The target was D,D-heptose 1,7-bisphosphate phosphatase from Veillonellaceae.

Target sequence: METRNVLFLDRDGVINVDVGYLSNPAQLQFIPGAIEAMKEAQTRGYDIIVVTNQSGVARGYYTEEDVQALHAEMSRRLEAEGVHILAYYYCPHHPEGSVAEYTKDCDCRKPNPGMLTKAIQDWNVDVDGSFLVGDKPSDAQAAESIGMRAYPFEEDNLMTFLEPIFAWEEGRKLLGL

Starting minibinder sequence: MKKEELFRRMEKLIRFAQRDFKGLSDSEIEELYEKAKEAIKKYDGDPEEGFRVFFKELLEFLKEYR

Folding the sequences together gives this model.
């Protein structure tokens, strides 16, 4: 069975503008260059998987149904642009939450790698052929704990940020790494 | 693309190499920066080719990394 090369993306601050506990699809705005970057990733043979902490569920600011509805709208807009998100993984937990069901110290909340390890198992992901982009230290920590390369997003435009990374990842394959 | 953008892209590649190939010495990093400057100068007027040449040289350098 063939493995998948995956670009793992954090959601808030990488794909969409971070407005703090985004739940209303009407407030969904894409980061400049995000759609272009995801299209380029697909052209290069990457599937795209989203991995996101959604502690607003644990804090009672919104529900899992709200998260799922937002992801459905995100996919609807992205599909119209030719971008397919293979899967969304989110962690609704937080150890200091307000909703008892979600108030826990879990394995899925980044920097723990649980969402990544589940996605790798579910989709037969080639870790060496894959990488993660996130804008917080917890993203890199989660990826690196399982041997996956991470690139911290520190620019205004995701496509500009990813251009040299795509080149570098291709070069690593040519070098046999 | 402009010379400044070309250099920034080359610099990012050098930084990725520095992170992914532990033990590159300061002199080896400086050598890579000199190669980037040389490519910009040699391919003035054709920055896309300058980038491709630099990238190829970077990969050859790393292939023989100890």
């Amino acid at each position: 069975m063939e493995t998948r090369n995956v670009l793992f993306l954090d959601r808030d601050g990488v794909i969409n503008v971070d407005v703090g506990y985004l739940s209303n699809p009407a407030q969904l705005q894409f980061i400049p260059g995000a759609i272009e970057a995801m299209k380029e990733a697909q052209t290069r043979g990457y599937d795209i998987i989203v991995v996101t902490n959604q502690s607003g569920v644990a804090r009672g600011y919104y529900t899992e149904e709200d998260v799922q509805a937002l992801h459905a709208e995100m996919s609807r807009r992205l599909e119209a642009e030719g971008v397919h998100i293979l899967a969304y993984y989110y962690c609704p937990h937080h150890p200091e939450g307000s909703v008892a069901e979600y108030t826990k110290d879990c394995d899925c909340r980044k920097p723990n790698p649980g969402m990544l390890t589940k996605a790798i198992q579910d989709w037969n992901v080639d870790v060496d052929g894959s990488f993660l982009v996130g804008d917080k230290p917890s993203d890199a920590q989660a990826a690196e704990s399982i041997g996956m390369r991470a690139y911290p997003f520190e620019e205004d435009n995701l496509m500009t940020f990813l251009e040299p990374i795509f080149a570098w990842e291709e070069g690593r394959k040519l070098l046999g790494l | 693309m402009k010379k400044e953008e070309l250099f920034r892209r080359m610099e990012k590649l050098i930084r990725f190499a520095q992170r992914d190939f532990k033990g590159l010495s300061d002199s080896e990093i400086e050598e890579l920066y000199e190669k980037a400057k040389e490519a910009i100068k040699k391919y003035d007027g054709d920055p896309e080719e300058g980038f491709r040449v630099f990238f190829k040289e970077l990969l050859e350098f790393l292939k023989e990394y100890r």

All structures and binding effects described here were predicted by computation, and none was measured.

## Variant 1: positions 12, 40 and 66

The binder received arginine in place of Lys12, valine in place of Ile40 and glutamine in place of Arg66, and was predicted to bind worse. On helix 1, Arg12 kept the salt bridge to target Glu155 but lost lysine's packing against target Pro164, which binder Phe51 now touched. Val40 made no lasting contact, and Gln66 only grazed target Leu175 and Leu177. No single swap could be blamed, and the starting design remained the parent, the best design so far.

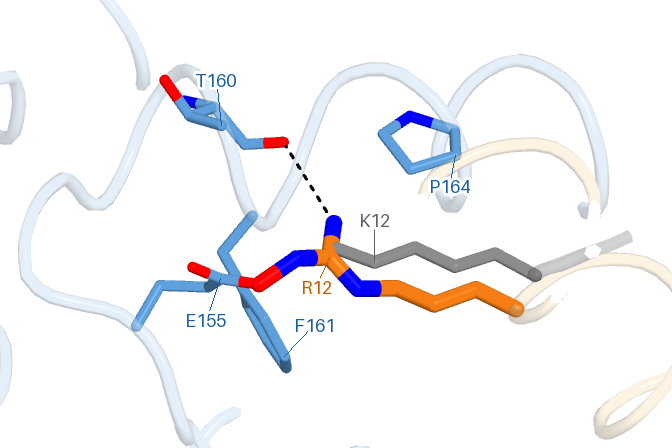
Arginine in place of Lys12 near target Glu155 and Pro164, with the old side chain gray, the new one orange and target residues blue. In every panel, a dashed line is a polar contact in that particular model; the discussion ignores those that don't recur across predictions.

## Variant 2: positions 9, 56 and 59

Lysine in place of Arg9, glutamate in place of Lys56 and isoleucine in place of Leu59 gave a predicted gain. Lys9 preserved the salt bridge to target Glu163 and also packed against it. On helix 3, Ile59 covered target Gly171 and Leu175 as leucine had, while position 56 stayed out of the interface. Binder Leu13 picked up target Pro164. A closer fit may have helped, though the credit could not be divided, and all three swaps were carried forward.

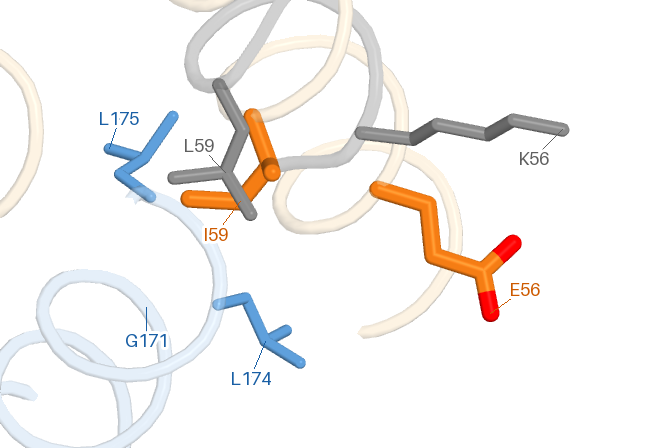
Isoleucine in place of Leu59 and glutamate in place of Lys56, with target Gly171, Leu174 and Leu175.

## Variant 3: positions 13, 16 and 55

Methionine in place of Leu13, tyrosine in place of Phe16 and isoleucine in place of Phe55 were predicted to be very damaging. Met13 retained target Pro164 and Trp168, but binder Tyr16 and Lys12 both lost Pro164. The smaller Ile55 reached target Ala167 without extending to Gly171 as the ring had. Thinner nonpolar coverage of the target's helical surface was a plausible cause.

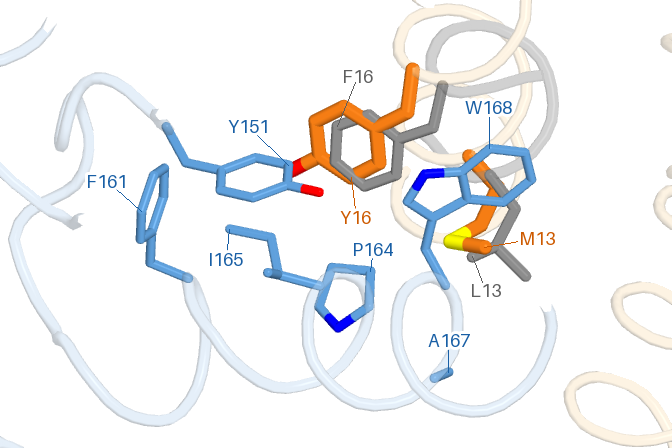
Tyrosine in place of Phe16 and methionine in place of Leu13, with target Tyr151, Pro164, Ile165 and Trp168.

## Variant 4: position 17

Arginine in place of Ala17 brought a large predicted loss. In the parent, alanine's methyl group on helix 1 rested against target Trp168. The variant could not be placed reliably on the target, so its contacts were unknown, but a long, charged side chain probably did not fit that space.

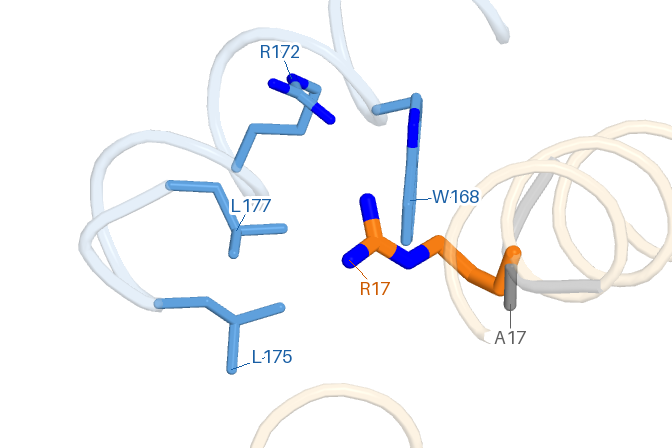
Arginine in place of Ala17, laid onto the parent's pose beside target Trp168, Arg172, Leu175 and Leu177.

## Variant 5: positions 16, 19 and 55

With tyrosine in place of Phe16, threonine in place of Arg19 and isoleucine in place of Phe55, the design was predicted to bind far worse. No dependable complex emerged. Binder Arg19 had packed against and hydrogen-bonded to target Tyr151, despite the nearby positive charge of target Arg149, and threonine was probably too short to do likewise. The other two swaps were shared with variant 3, which cast suspicion on that pair without separating them.

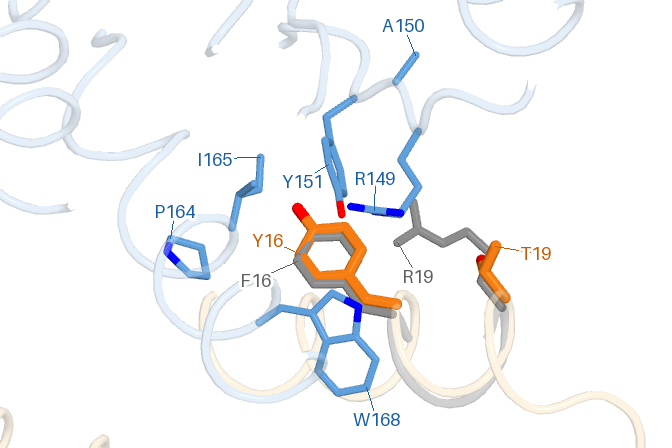
Tyrosine in place of Phe16 and threonine in place of Arg19, with target Arg149, Tyr151 and Trp168.

## Variant 6: positions 16, 17 and 19

Arginine in place of Phe16, leucine in place of Ala17 and leucine in place of Arg19 were expected to hurt badly, and the binder's placement was uncertain. Phe16 had occupied a hydrophobic patch formed by target Tyr151, Pro164, Ile165 and Trp168, where burying a charge would likely be costly. Leucine also added bulk at position 17 and had no side-chain group to replace Arg19's hydrogen bond.

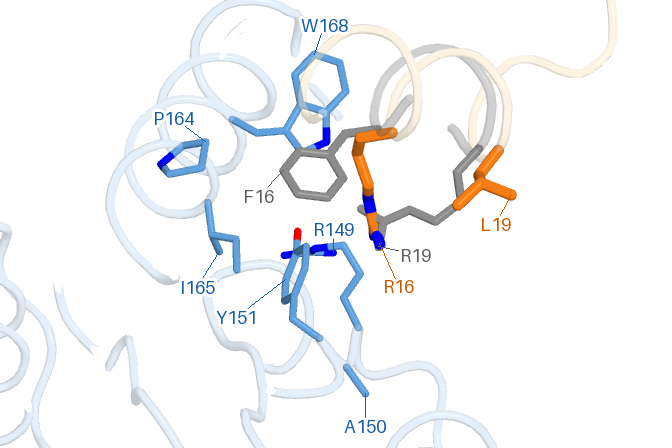
Arginine in place of Phe16 and leucine in place of Arg19, overlaid on the parent's pose near target Tyr151, Ile165 and Trp168.

## Variant 7: positions 16, 58 and 59

Combining glutamate in place of Phe16, isoleucine in place of Leu58 and valine in place of Ile59 produced a large predicted loss, with no trustworthy binding arrangement. Leu58 had only brushed target Trp168, while Ile59 had lain against target Gly171 and Leu175. A carboxylate facing the hydrophobic patch seemed the likeliest problem, although the helix 3 swaps could have contributed.

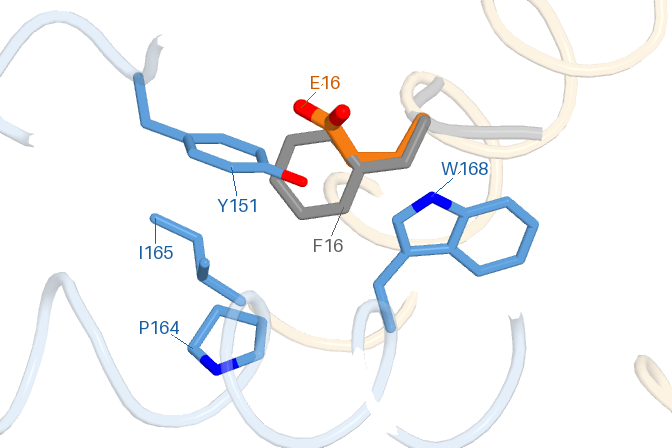
Glutamate in place of Phe16, set onto the parent's pose among target Tyr151, Pro164, Ile165 and Trp168.

## Variant 8: position 66

Glutamine in place of Arg66, on its own, was predicted to be advantageous. At the binder's C-terminus, arginine had skimmed target Leu175, and glutamine made no persistent contact, so the contacts did not explain the gain. The swap joined the parent. It had also appeared in variant 1, a reminder that an unfavorable combination does not condemn each of its members.

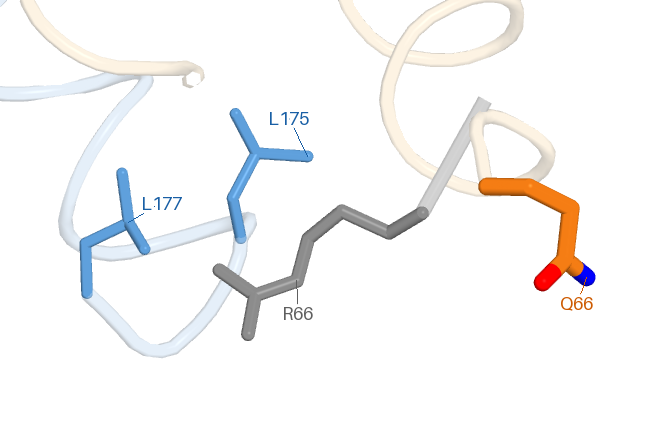
Glutamine in place of Arg66, with target Leu175 and Leu177.

## Variant 9: positions 9, 16 and 20

Leucine in place of Lys9, leucine in place of Phe16 and phenylalanine in place of Asp20 were predicted to be severely damaging, leaving the bound structure in doubt. Lys9 had paired with target Glu163. Asp20 had formed a salt bridge with target Arg172, besides packing against and hydrogen-bonding to target Trp168. Nonpolar replacements could supply none of those polar links, which may have mattered more than the smaller side chain at position 16.

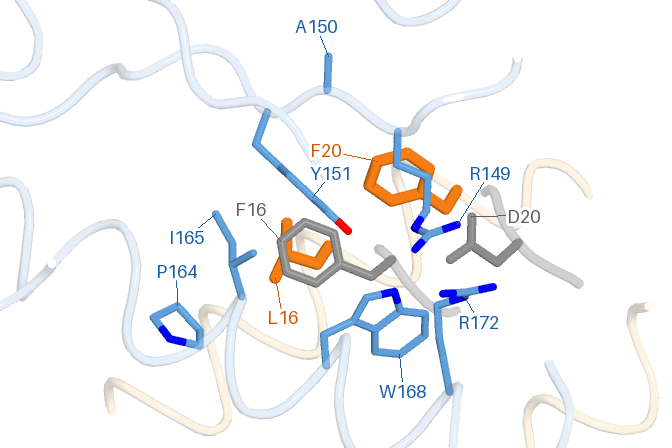
Leucine in place of Phe16 and phenylalanine in place of Asp20, with target Tyr151, Trp168 and Arg172.

## Variant 10: position 12

Arginine in place of Lys12, this time alone, was predicted to be tolerated, with no clear change. Lysine had bridged to target Glu155 and touched Pro164, whereas arginine lay against target Phe161 and Pro164 without the bridge. Binder Phe55 also lost target Leu174. The new packing may have offset these losses, and the parent kept lysine.

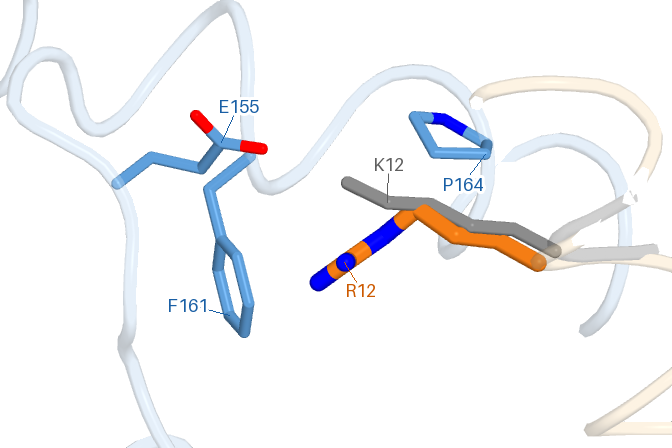
Arginine in place of Lys12, with target Glu155, Phe161 and Pro164.

## Variant 11: position 17

Tryptophan in place of Ala17 was expected to hurt greatly. No reliable structure of the complex showed what became of alanine's contact with target Trp168. Since a charged and an aromatic side chain had each fared poorly here as single swaps, size was the simplest shared explanation.

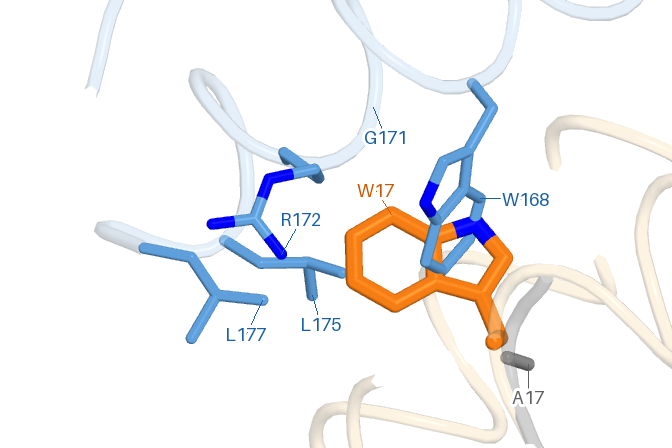
Tryptophan in place of Ala17, laid onto the parent's pose near target Trp168, Gly171 and Arg172.

## Variant 12: positions 40, 44 and 65

Valine in place of Ile40, glutamate in place of Asp44 and arginine in place of Tyr65 gave a large predicted gain. These positions, on helix 2, a loop and helix 3 respectively, had no sustained target contact before or after. Elsewhere, binder Arg19 gained a hydrogen bond to the backbone of target Ala150, while binder Phe21 lost target Trp168 and Leu175. The contacts did not readily explain so large a change, and an indirect effect through the binder's fold was only a possibility. All three swaps entered the parent.

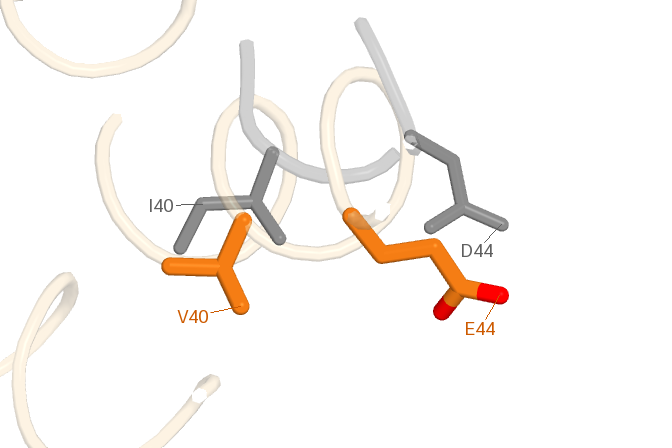
Valine in place of Ile40 and glutamate in place of Asp44, with no target residue near enough to draw.

## Variant 13: positions 9, 16 and 55

With histidine in place of Lys9, leucine in place of Phe16 and tryptophan in place of Phe55, the design was predicted to bind about as well as the parent. His9 traded the salt bridge with target Glu163 for a hydrogen bond and packed against target Thr160, Glu163 and Pro164. Leu16 held the hydrophobic patch except for Pro164. Trp55 kept target Ala167, Gly171 and Leu174, added Glu170 and hydrogen-bonded to the Ala167 backbone. Binder Arg19 no longer sat close to target Arg149. Gains and losses may have balanced, and the swaps were not kept.

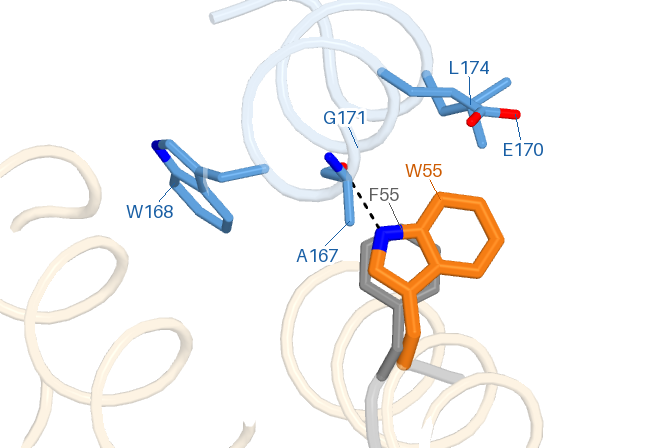
Tryptophan in place of Phe55, with target Ala167, Glu170, Gly171 and Leu174.

## Variant 14: positions 16, 19 and 62

Leucine in place of Phe16, lysine in place of Arg19 and methionine in place of Leu62 led to a predicted loss. Leu16 retained the whole hydrophobic patch, and Met62 still touched target Trp168 and Leu175. Lys19, however, lost arginine's hold on target Ala150 and Tyr151, suggesting that positive charge alone could not replace the guanidinium group's reach and hydrogen bonds. New packing of binder Lys9 on target Pro164 and binder Phe55 on target Glu170 apparently did not compensate.

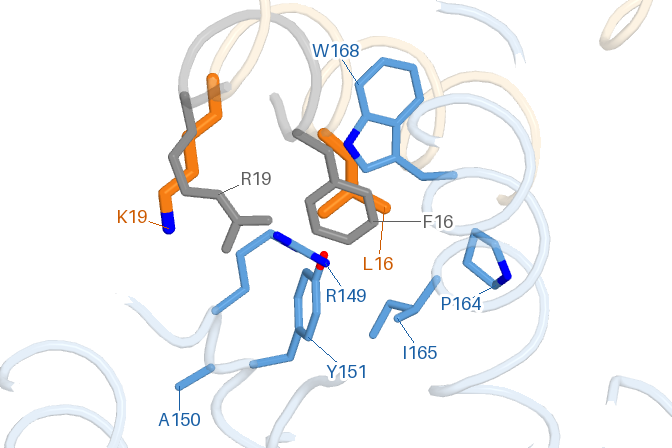
Leucine in place of Phe16 and lysine in place of Arg19, with target Ala150, Tyr151 and Trp168.

## Variant 15: position 16

Methionine in place of Phe16 was predicted to be tolerated, neither better nor worse. Its flexible nonpolar chain reached target Tyr151, Pro164, Ile165 and Trp168 as the ring had, although binder Arg19 lost its bond to the backbone of target Ala150. The patch therefore seemed not to require an aromatic partner. The parent retained phenylalanine.

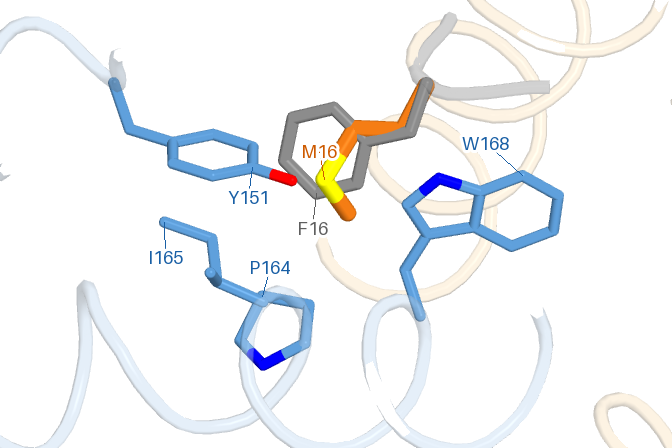
Methionine in place of Phe16, with target Tyr151, Pro164, Ile165 and Trp168.

## Variant 16: positions 13, 19 and 59

Threonine in place of Leu13, aspartate in place of Arg19 and phenylalanine in place of Ile59 were predicted to be highly damaging. Thr13 kept target Trp168 but exchanged Pro164 for Ala167. Asp19 found no stable partner, even with a charge complementary to target Arg149. Phe59 kept target Leu175 but left Gly171 for Trp168 and Leu177. Binder Phe55 gained Trp168, while binder Phe51 and Leu62 lost Ala167 and Leu175 respectively, so disturbed helix 3 packing may have compounded the loss of Arg19.

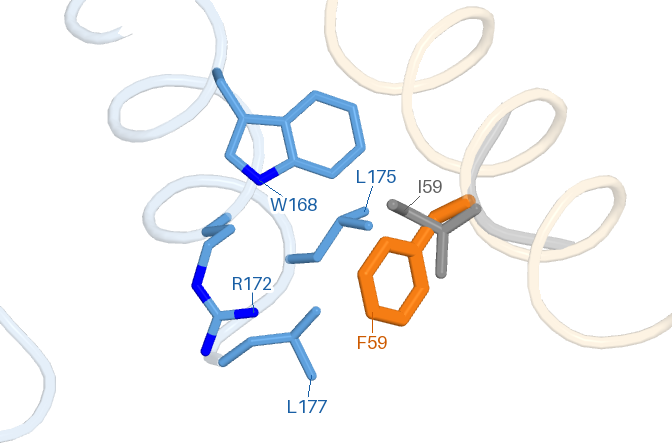
Phenylalanine in place of Ile59 near target Trp168, Leu175 and Leu177, with the parent laid onto the new pose.

## Variant 17: positions 13, 20 and 59

The variant with isoleucine in place of Leu13, glutamine in place of Asp20 and tryptophan in place of Ile59 was predicted to bind much worse. Ile13 moved from target Pro164 to Ala167 while keeping Trp168. Gln20 gave up aspartate's links to target Trp168 and Arg172 and merely grazed Tyr151. Trp59 left target Gly171 and lay against Trp168, Arg172, Leu175 and Leu177.

The whole binder shifted. Its Lys9 switched salt bridges from target Glu163 to Glu170, its Lys12 lost target Glu155, and its Ala17 left Trp168. Added bulk at position 59 and the missing aspartate could both have driven this movement.

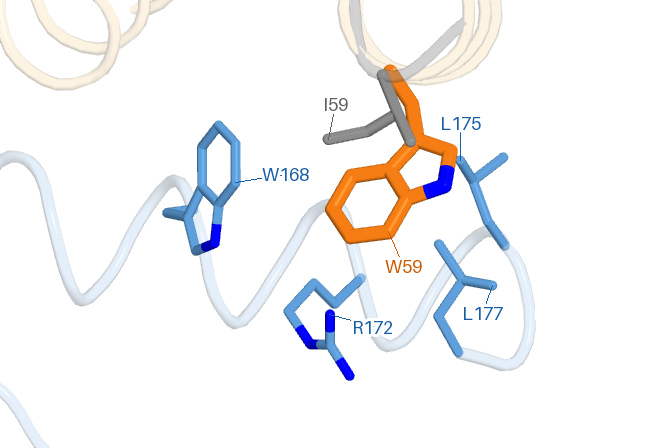
Tryptophan in place of Ile59 near target Trp168, Arg172 and Leu175, with the parent overlaid on the new pose.

## Variant 18: position 62

Tyrosine in place of Leu62 caused a large predicted loss. Leucine on helix 3 had nestled against target Trp168 and Leu175, whereas tyrosine made only glancing contact with target Leu177. Binder Phe21 regained Trp168, but binder Gln66 lost a hydrogen bond that it made in this parent to the Leu175 backbone. The longer, rigid ring with its polar tip probably could not occupy leucine's space.

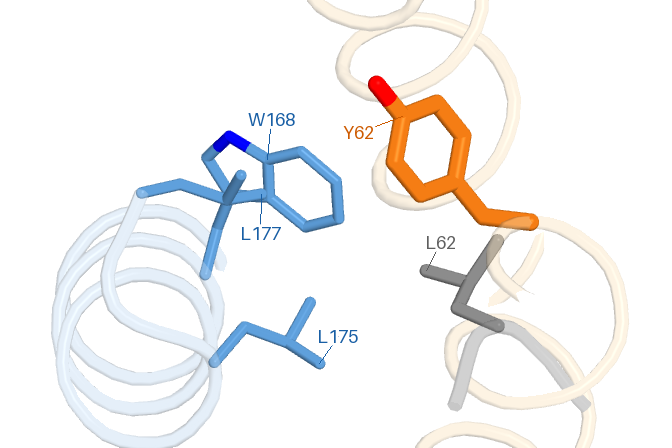
Tyrosine in place of Leu62, with target Trp168, Leu175 and Leu177.

## The final design and what the target favors

Variant 12 was the best design overall, with a confidently modelled interface, and was predicted to bind far better than the start. It carried Lys9, Glu56 and Ile59 from variant 2, Gln66 from variant 8, and its own Val40, Glu44 and Arg65.

Final sequence: MKKEELFRKMEKLIRFAQRDFKGLSDSEIEELYEKAKEAVKKYEGDPEEGFRVFFEELIEFLKERQ

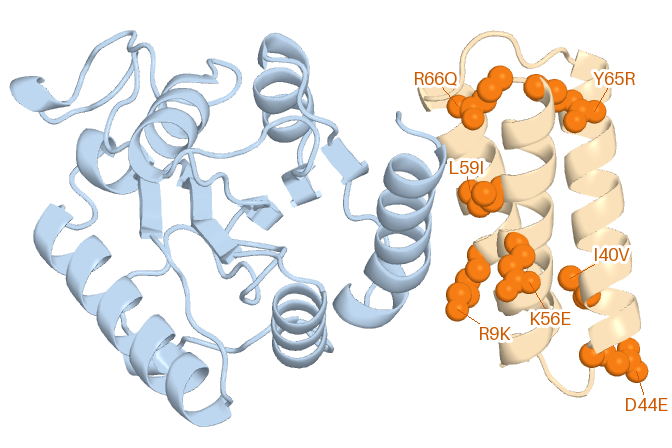
The final complex, with the target pale blue, the binder pale orange and side chains that differ from the start as orange spheres.

The predictions favored a closely fitted nonpolar surface around target Trp168. On binder helix 1, that meant Leu13, a small Ala17 and a hydrophobic residue at position 16, where methionine served as well as phenylalanine. On helix 3, Phe51, an aromatic ring at position 55, and aliphatic side chains at 59 and 62 covered the target from Pro164 to Leu175.

Around this core, the favored design paired binder Lys9, Lys12 and Asp20 with target Glu163, Glu155 and Arg172 respectively, and used binder Arg19 to hydrogen-bond to target Ala150 and Tyr151. Positions outside the interface also yielded predicted gains, for unclear reasons.

The predictions argued most directly against bulk at binder position 17 and tyrosine at 62, both tested alone. They also disfavored a charge at 16, tyrosine at 16 together with isoleucine at 55, large rings at 59, and replacing Arg19 or Asp20, although those warnings rested on combined swaps.